# Substitutions in a minibinder against a single-strand binding protein

The target is a single-strand binding protein family protein from Actinomycetes.

Target sequence: MAENRAEPLWGYIASEPDIKTTRNGKARFFAFAGEPQYRDEPEGSRTRVGTEYRPMVAYGQVAEAAAAKFARGDNFVAIGYTRPYSHKKDGKDVSGEEFVALGIGHDALRTNYEVDRSPRPPRDASGEAPTAAAKRNRETPPEFTAARTPTSATRTLAL

Starting binder sequence: NEEEEEYEGEEGYSEEREEAYRLISEILKLMGIPEIDKILSEKETNELLKLLAELRFSDDPEEKKEAKKELKKYLKMFKKILAQ

In silico complex, binder last:
Amino acid sequence: MAENRAEPLWGYIASEPDIKTTRNGKARFFAFAGEPQYRDEPEGSRTRVGTEYRPMVAYGQVAEAAAAKFARGDNFVAIGYTRPYSHKKDGKDVSGEEFVALGIGHDALRTNYEVDRSPRPPRDASGEAPTAAAKRNRETPPEFTAARTPTSATRTLAL
Amino acid sequence: NEEEEEYEGEEGYSEEREEAYRLISEILKLMGIPEIDKILSEKETNELLKLLAELRFSDDPEEKKEAKKELKKYLKMFKKILAQ
Repeated sequence: MAENRAEPLWGYIASEPDIKTTRNGKARFFAFAGEPQYRDEPEGSRTRVGTEYRPMVAYGQVAEAAAAKFARGDNFVAIGYTRPYSHKKDGKDVSGEEFVALGIGHDALRTNYEVDRSPRPPRDASGEAPTAAAKRNRETPPEFTAARTPTSATRTLAL
Repeated sequence: NEEEEEYEGEEGYSEEREEAYRLISEILKLMGIPEIDKILSEKETNELLKLLAELRFSDDPEEKKEAKKELKKYLKMFKKILAQ
């Protein structure tokens, strides 16, 4: 139980995602993540000074969600951790690092998207009942949709 | 073999895999530095990232071999650019 500190990563999907099934039957999502780097200039402008590229992987349910919802070019925010992906016999030589995403979402500042808030269907593999159904039963908080103004044309009304 | 399952996802150590990962790490680092980043076209960047993914994950040994060869050509070019 070493505590790995979760760390943020944000950027864009820089390569076509690779989606496979591991030998354990878990999904694996892989893409290179890119993060443009900038330097602030004394006169107030910003200069691009490069791009940090990182291998990014996800497994299991995170991989399935990423595969279904992300494509090359998409901007994202993620939380996870960095680990080495190559060791040379007992830790002398670490050739590189990869980011393991434990969660990933679209970057709302850079992505135009719509959120479907309908209840999520149950999982095919007869996993746990979905939390959305329980949520509907327990409470009816209009608040998360009713922040609210009618002049906003965000389709609060026309179903 | 019983330990093979532990290699899925990351694969176990071999010198060939270690060399490939080292090449991948070096290319990723170099392609992002300012002198290289500003001169790579979008097409070249996409090609590099595709080759890196092929070297790491392709199921086809010939694809991996070709990707490694092309990546080494890019590495030579990057080093020449940086040597001024």

All structures here are computed, and the effects of the substitutions are inferred from predictions rather than measured.

## Helices 2 and 4

Problem: What would you expect if E5A+L52Y+A53D were applied to the starting binder, our initial reference?

Solution: Expect much weaker binding. In helix 4, L52 packs on target F32, which A53 grazes. In a shifted pose, Y52 instead meets target F30 and P55 and hydrogen-bonds to E98. D53 forms salt bridges with target K20 and R28 but lies near the like-charged D18. Polar groups may suit this aromatic patch poorly, despite the new bonds. The starting binder remains the reference.

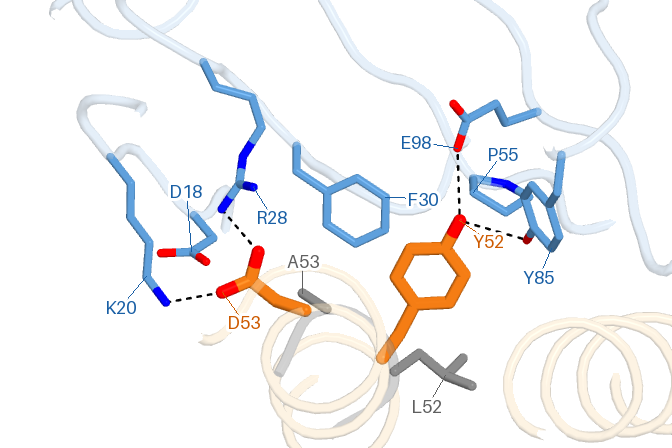
A53D and L52Y near target D18, K20, R28, F30 and E98, with old side chains gray, new ones orange and target residues blue. Throughout, dashed lines are the polar contacts of just the one model drawn; the text counts only contacts that most of the models share.

Problem: Should E18K+L28F+L52I be considered a downgrade from the reference?

Solution: Yes, a large predicted downgrade, and the model cannot place this mutant reliably. In the reference, L28 of helix 2 sits against target F32, Y53 and P55, with L52 also on F32. A bulky ring or a differently branched side chain might not fit there, though the charge reversal at the peripheral E18 could also contribute.

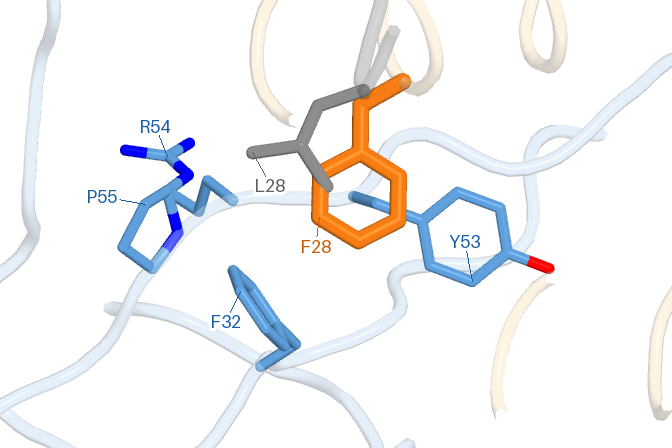
L28F with target F32, Y53 and P55.

Problem: Would E42Q+N46D be a step backward for this binder?

Solution: No, a predicted step forward, and this mutant becomes the reference. Both positions are in helix 4. Position 42 has no lasting target contact in either form, and position 46 only brushes target A14 and R72. An aspartate could complement that arginine, but the contacts do not explain the gain.

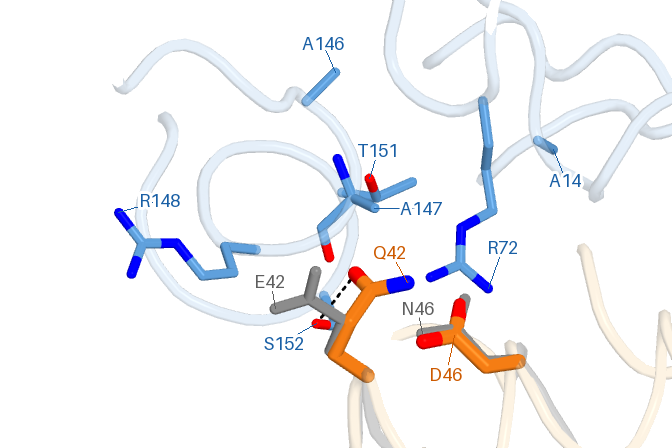
N46D and E42Q with nearby target residues, including A14 and R72.

## Helix 3 and the face of helix 4

Problem: Is predicted binding diminished in D37Q+Q42E+K64R?

Solution: Yes, greatly. D37 in helix 3 forms a salt bridge with target R48 and a hydrogen bond to T51. Neutral Q37 loses the bridge, although it bonds to the T51 backbone. The pose shifts, and binder G32 loses its own backbone bond to target T51. Positions 42 and 64 stay clear of the target, but Q42E undoes part of the previous change, so the blame cannot be assigned.

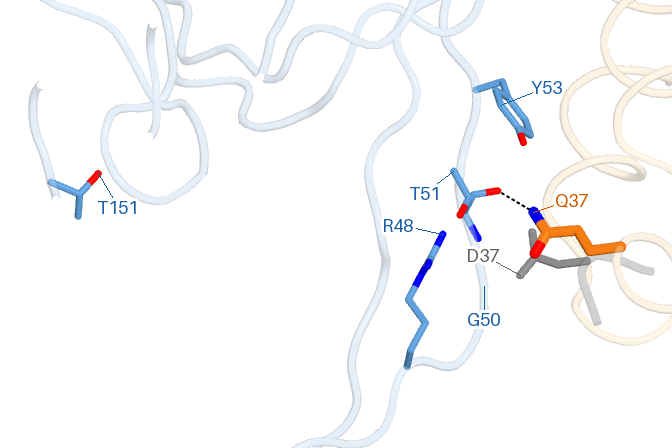
D37Q with target R48, G50 and T51.

Problem: Briefly: I39A+L52M+A53I and binding?

Solution: The prediction improves, and all three substitutions join the reference. M52 keeps the leucine's contact with target F32. Where A53 hardly reaches that ring, I53 lies against both target F30 and F32, plausibly filling a hydrophobic gap. Position 39 in helix 3 makes no stable contact. The shifted pose brings binder T45 onto target Y53 and gives up the hydrogen bonds from G32 and D37 to target T51, so those bonds appear dispensable.

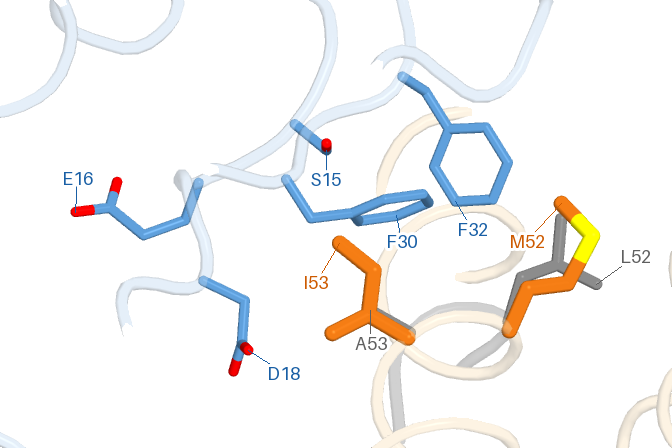
A53I and L52M with target D18, F30 and F32.

Problem: What would you expect from E11D+L49N+F57M?

Solution: Expect far weaker binding, with no dependable pose. In the reference, E11 is off the interface, but the other two belong to the binding face of helix 4. L49 rests on target A14, F32 and Y53, and F57 on target D18, R28 and F30. A polar amide at 49 and a missing ring at 57 could each undermine this packing.

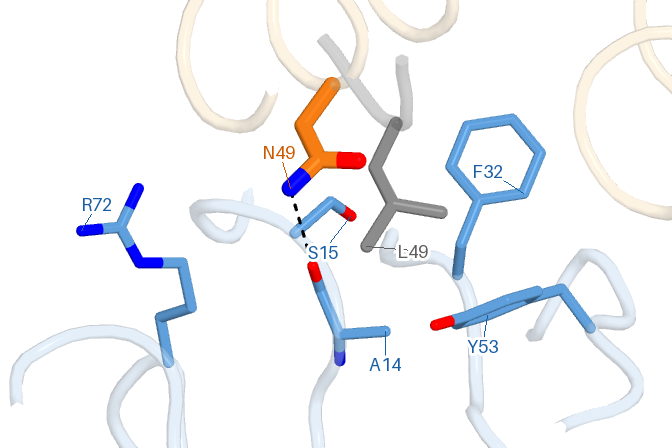
L49N with target A14, S15, F32 and Y53.

Problem: Does Y7F+S25A+T45I count as a downgrade?

Solution: No, a predicted upgrade, which becomes the reference. The pose shifts, and F7, in a loop, loses the tyrosine's contact with target Y59. A25 in helix 2 gives up a hydrogen bond to the backbone of target S95, leaving only light contacts. I45 lies on target Y53, as the threonine does. Its more hydrophobic side chain may suit that ring, but no mutant isolates the effect.

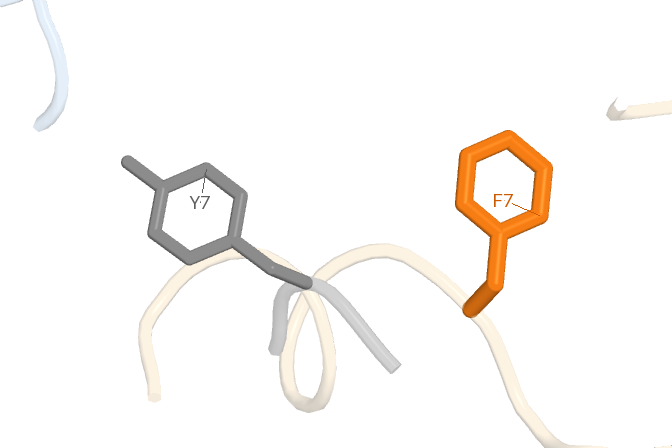
Y7F, with no target residue close enough to draw.

Problem: Would D37N+L49R+M52H be a step backward?

Solution: Yes, predicted binding worsens sharply, and the binder adopts a different pose. N37 leaves target G50 for T154 and R155, while R49 and H52 end up by target A158 and L159, at the chain's end. The contacts of L49 and M52 with target F32 are gone, suggesting that this surface accommodates charged or polar partners poorly.

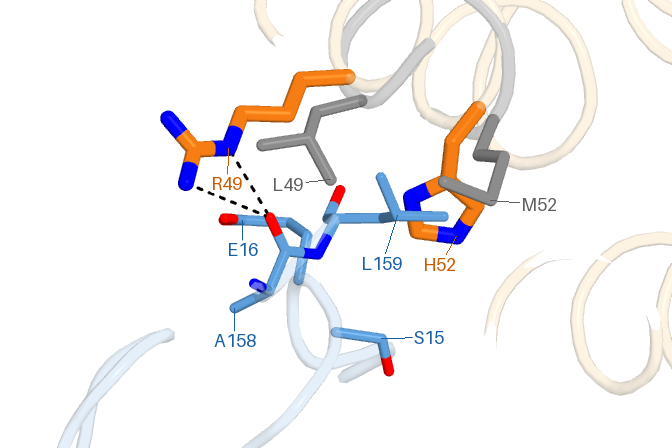
L49R and M52H with target S15, E16, A158 and L159.

## The rim and the aromatic center

Problem: Is predicted binding diminished in E2S+E15N+P34R?

Solution: Yes, diminished. Positions 2 and 15 have no persistent target contact before or after. P34 in helix 3 sits on target V49. R34 keeps that contact in a shifted pose but brings a positive charge near target R39, and repulsion is a plausible cause.

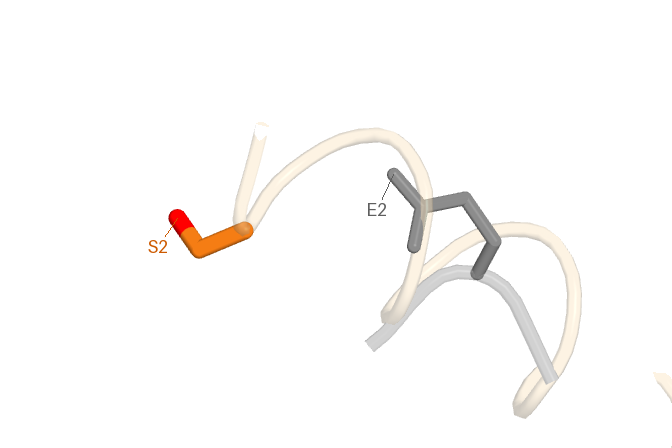
E2S, with no target residue near enough to show.

Problem: Briefly: E3S+E8V+L28M and binding?

Solution: The model has it badly impaired. Position 3 in helix 1 skims target R83 either way, and V8 in the loop just reaches target Y85. M28 retains the leucine's contacts with target F32 and P55 but loses Y53. Branched leucine may fill this space better than linear methionine.

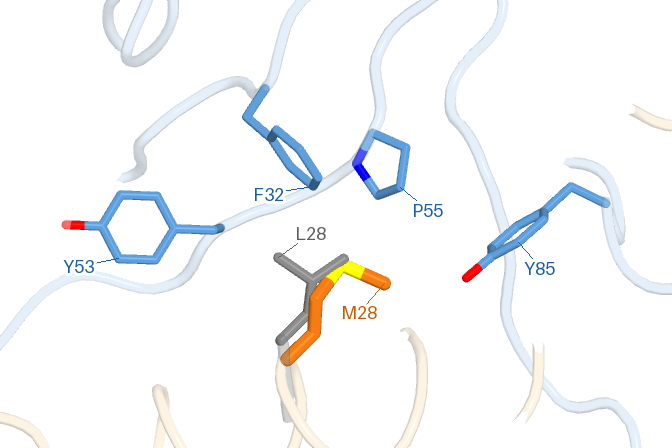
L28M with target F32, Y53, P55 and Y85.

Problem: What would you expect if E3M+L28M+F57W were applied?

Solution: Expect weaker binding. M28 again misses target Y53, although it adds R54, and M3 loses the faint contact with target R83. W57 keeps the phenylalanine's partners, target D18, R28 and F30, and its backbone hydrogen-bonds to target K20. Position 28 is again a suspect, leaving tryptophan's own effect uncertain.

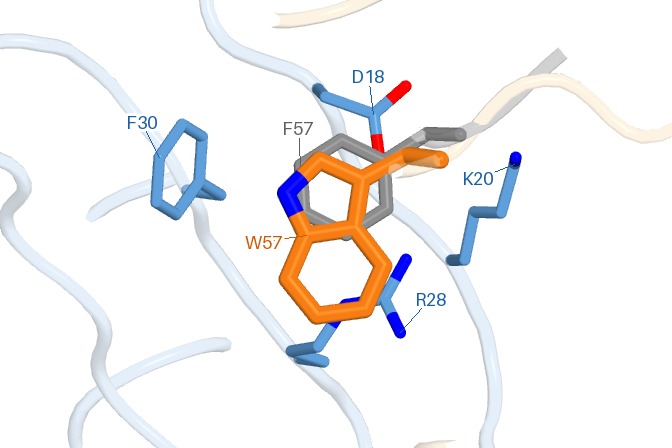
F57W with target D18, K20, R28 and F30.

## The target's 85–98 segment and its surroundings

Problem: Should R22K+F57N be considered a downgrade?

Solution: Yes, a predicted downgrade. R22 in helix 2 hydrogen-bonds with target S86 and H87 and lies along H87, K88 and K89. In the shifted pose, K22 merely grazes target S95. N57 gains hydrogen bonds to target D18 and R28 but leaves F30. The new polar contacts apparently do not make up for the losses.

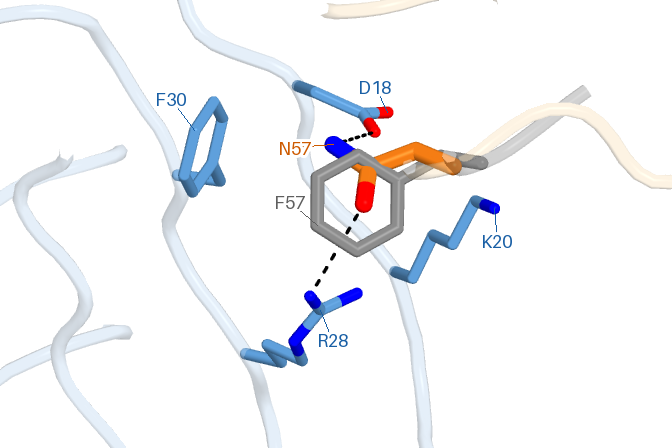
F57N among target D18, K20, R28 and F30.

Problem: Would E3M+R22K+I24T set the binder back?

Solution: Yes, predicted binding worsens. K22 again abandons the arginine's contacts for target S95, and T24, also in helix 2, loses a slight contact with target Y85. M3 remains marginal. As the pose shifts, binder R56 loses its salt bridge to target E98. Both lysine mutants suggest that positive charge alone cannot replace arginine's reach and hydrogen bonding.

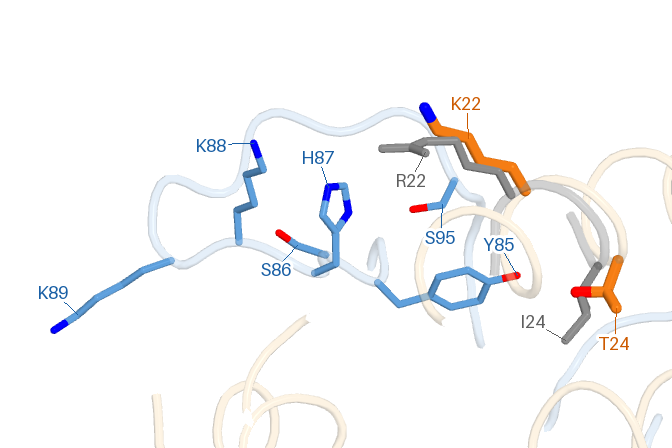
R22K and I24T with target Y85 through K89 and S95.

Problem: Is predicted binding diminished in E8A+Y21L?

Solution: No, it is about the same, and the reference stays. Position 8 is off the interface. Y21 in helix 2 touches target Y85 and S86, whereas L21 keeps only Y85, and a shift in pose adds a contact between binder R22 and target S95. Hydrophobic contact with target Y85 may be enough here.

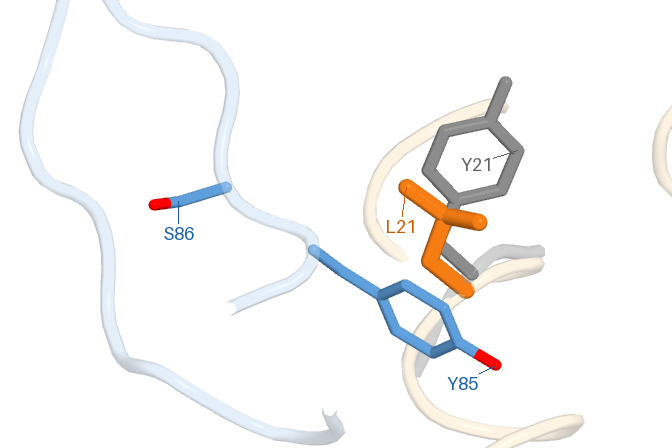
Y21L beside target Y85 and S86.

Problem: Briefly: E3A+E5L+R56H and binding?

Solution: It is severely impaired in the prediction. R56 in helix 4 forms a salt bridge with target E98. Histidine, shorter and mostly uncharged, holds no target contact in the shifted pose. Neither A3 nor L5 engages the target, making the missing bridge the leading explanation.

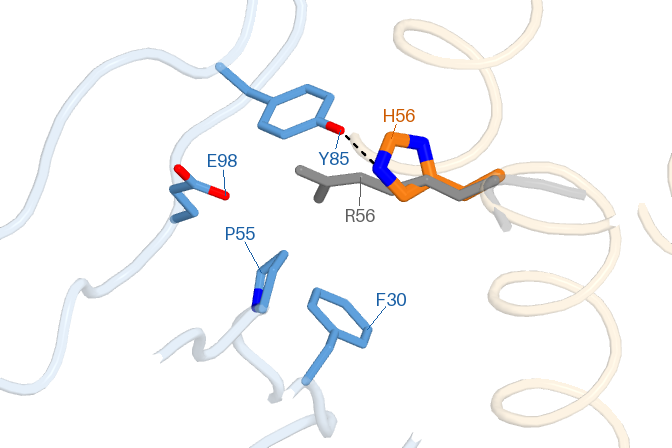
R56H with target F30, P55, Y85 and E98.

Problem: What would you expect from E2F+E15M+E18V?

Solution: Expect much weaker binding, with no trustworthy pose. In the reference, E2 and E15 make no regular target contact, and E18 only brushes target S86 and H87, so contacts explain little. Replacing three glutamates with hydrophobic residues might disturb the helices or weaken attraction to the target's nearby lysines.

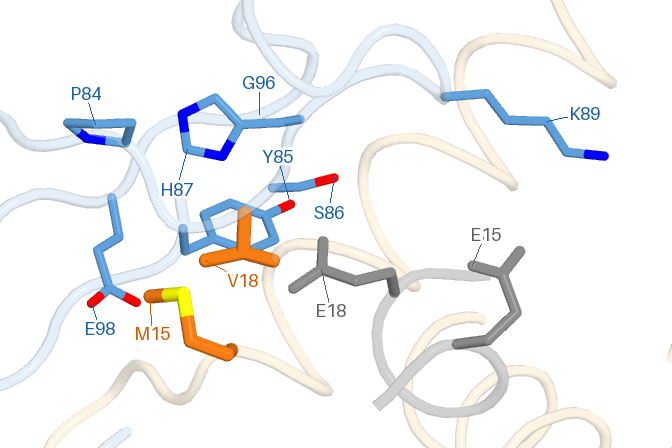
E15M and E18V laid onto the reference pose, near target Y85, S86, H87 and K89.

Problem: Is E2L+Y21F+P34K a downgrade from the reference?

Solution: Yes, according to the model. The pose shifts, and L2 lightly meets target K26 and Y59. F21 keeps target Y85 but loses S86, a loss tolerated with leucine. K34 leaves target V49 and, like the earlier arginine, approaches the like-charged target R39, making it the likelier cause.

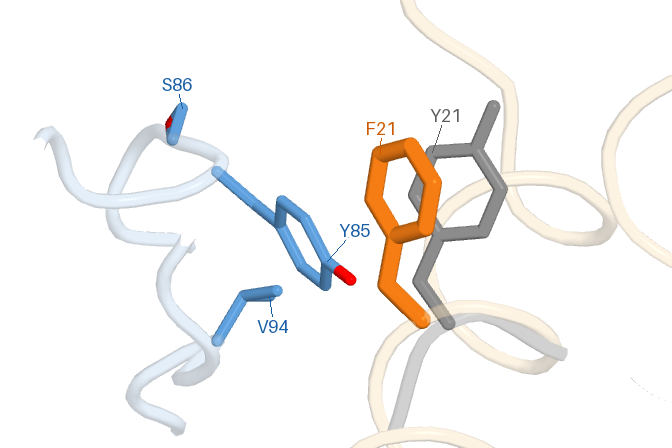
Y21F with target Y85, S86 and V94.

Problem: Would E3Q+R56V be a step backward?

Solution: Yes, predicted binding worsens greatly. V56 cannot form the salt bridge to target E98, and Q3 no longer skims target R83. In the shifted pose, binder Y21 loses target S86 and binder L49 loses target S15. The bridge again looks important, although both mutants at position 56 also replace E3.

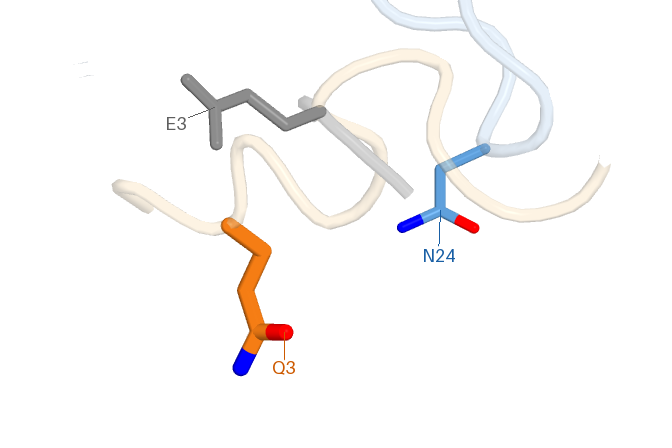
E3Q with target N24.

## The interface as a whole

The best design is the last reference, which carries Y7F+S25A+I39A+E42Q+T45I+N46D+L52M+A53I. It is predicted to bind far better than the starting binder, with a confidently modelled interface.

Final binder sequence: NEEEEEFEGEEGYSEEREEAYRLIAEILKLMGIPEIDKALSQKEIDELLKLMIELRFSDDPEEKKEAKKELKKYLKMFKKILAQ

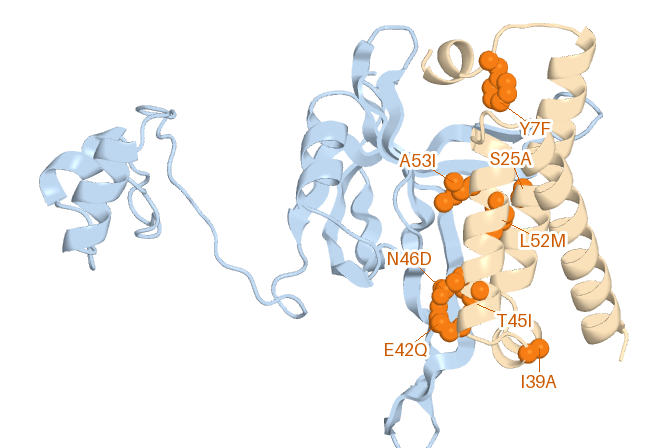
The final complex, with the target pale blue, the binder pale orange and the side chains that differ from the start as orange spheres.

The predictions favor hydrophobic cover for the target's F30, F32, Y53 and P55. The binder supplies it with leucines at 28 and 49, methionines at 31 and 52, isoleucines at 45 and 53, and phenylalanine at 57.

Around that center, they favor arginine at binder position 56 for target E98, and arginine at 22 for target S86 through K89. Tyrosine or leucine at 21 serves target Y85, and proline at 34 serves target V49. Binder E6 adds an untested salt bridge to target R28.

Since substitutions come in groups, these individual roles are inferences. The predictions disfavor polar or charged side chains at binder positions 49, 52 and 53, replacing L28, and positive charge at 34. They also caution against stripping the binder's peripheral glutamates, including E3 and E18, however slight their contacts appear.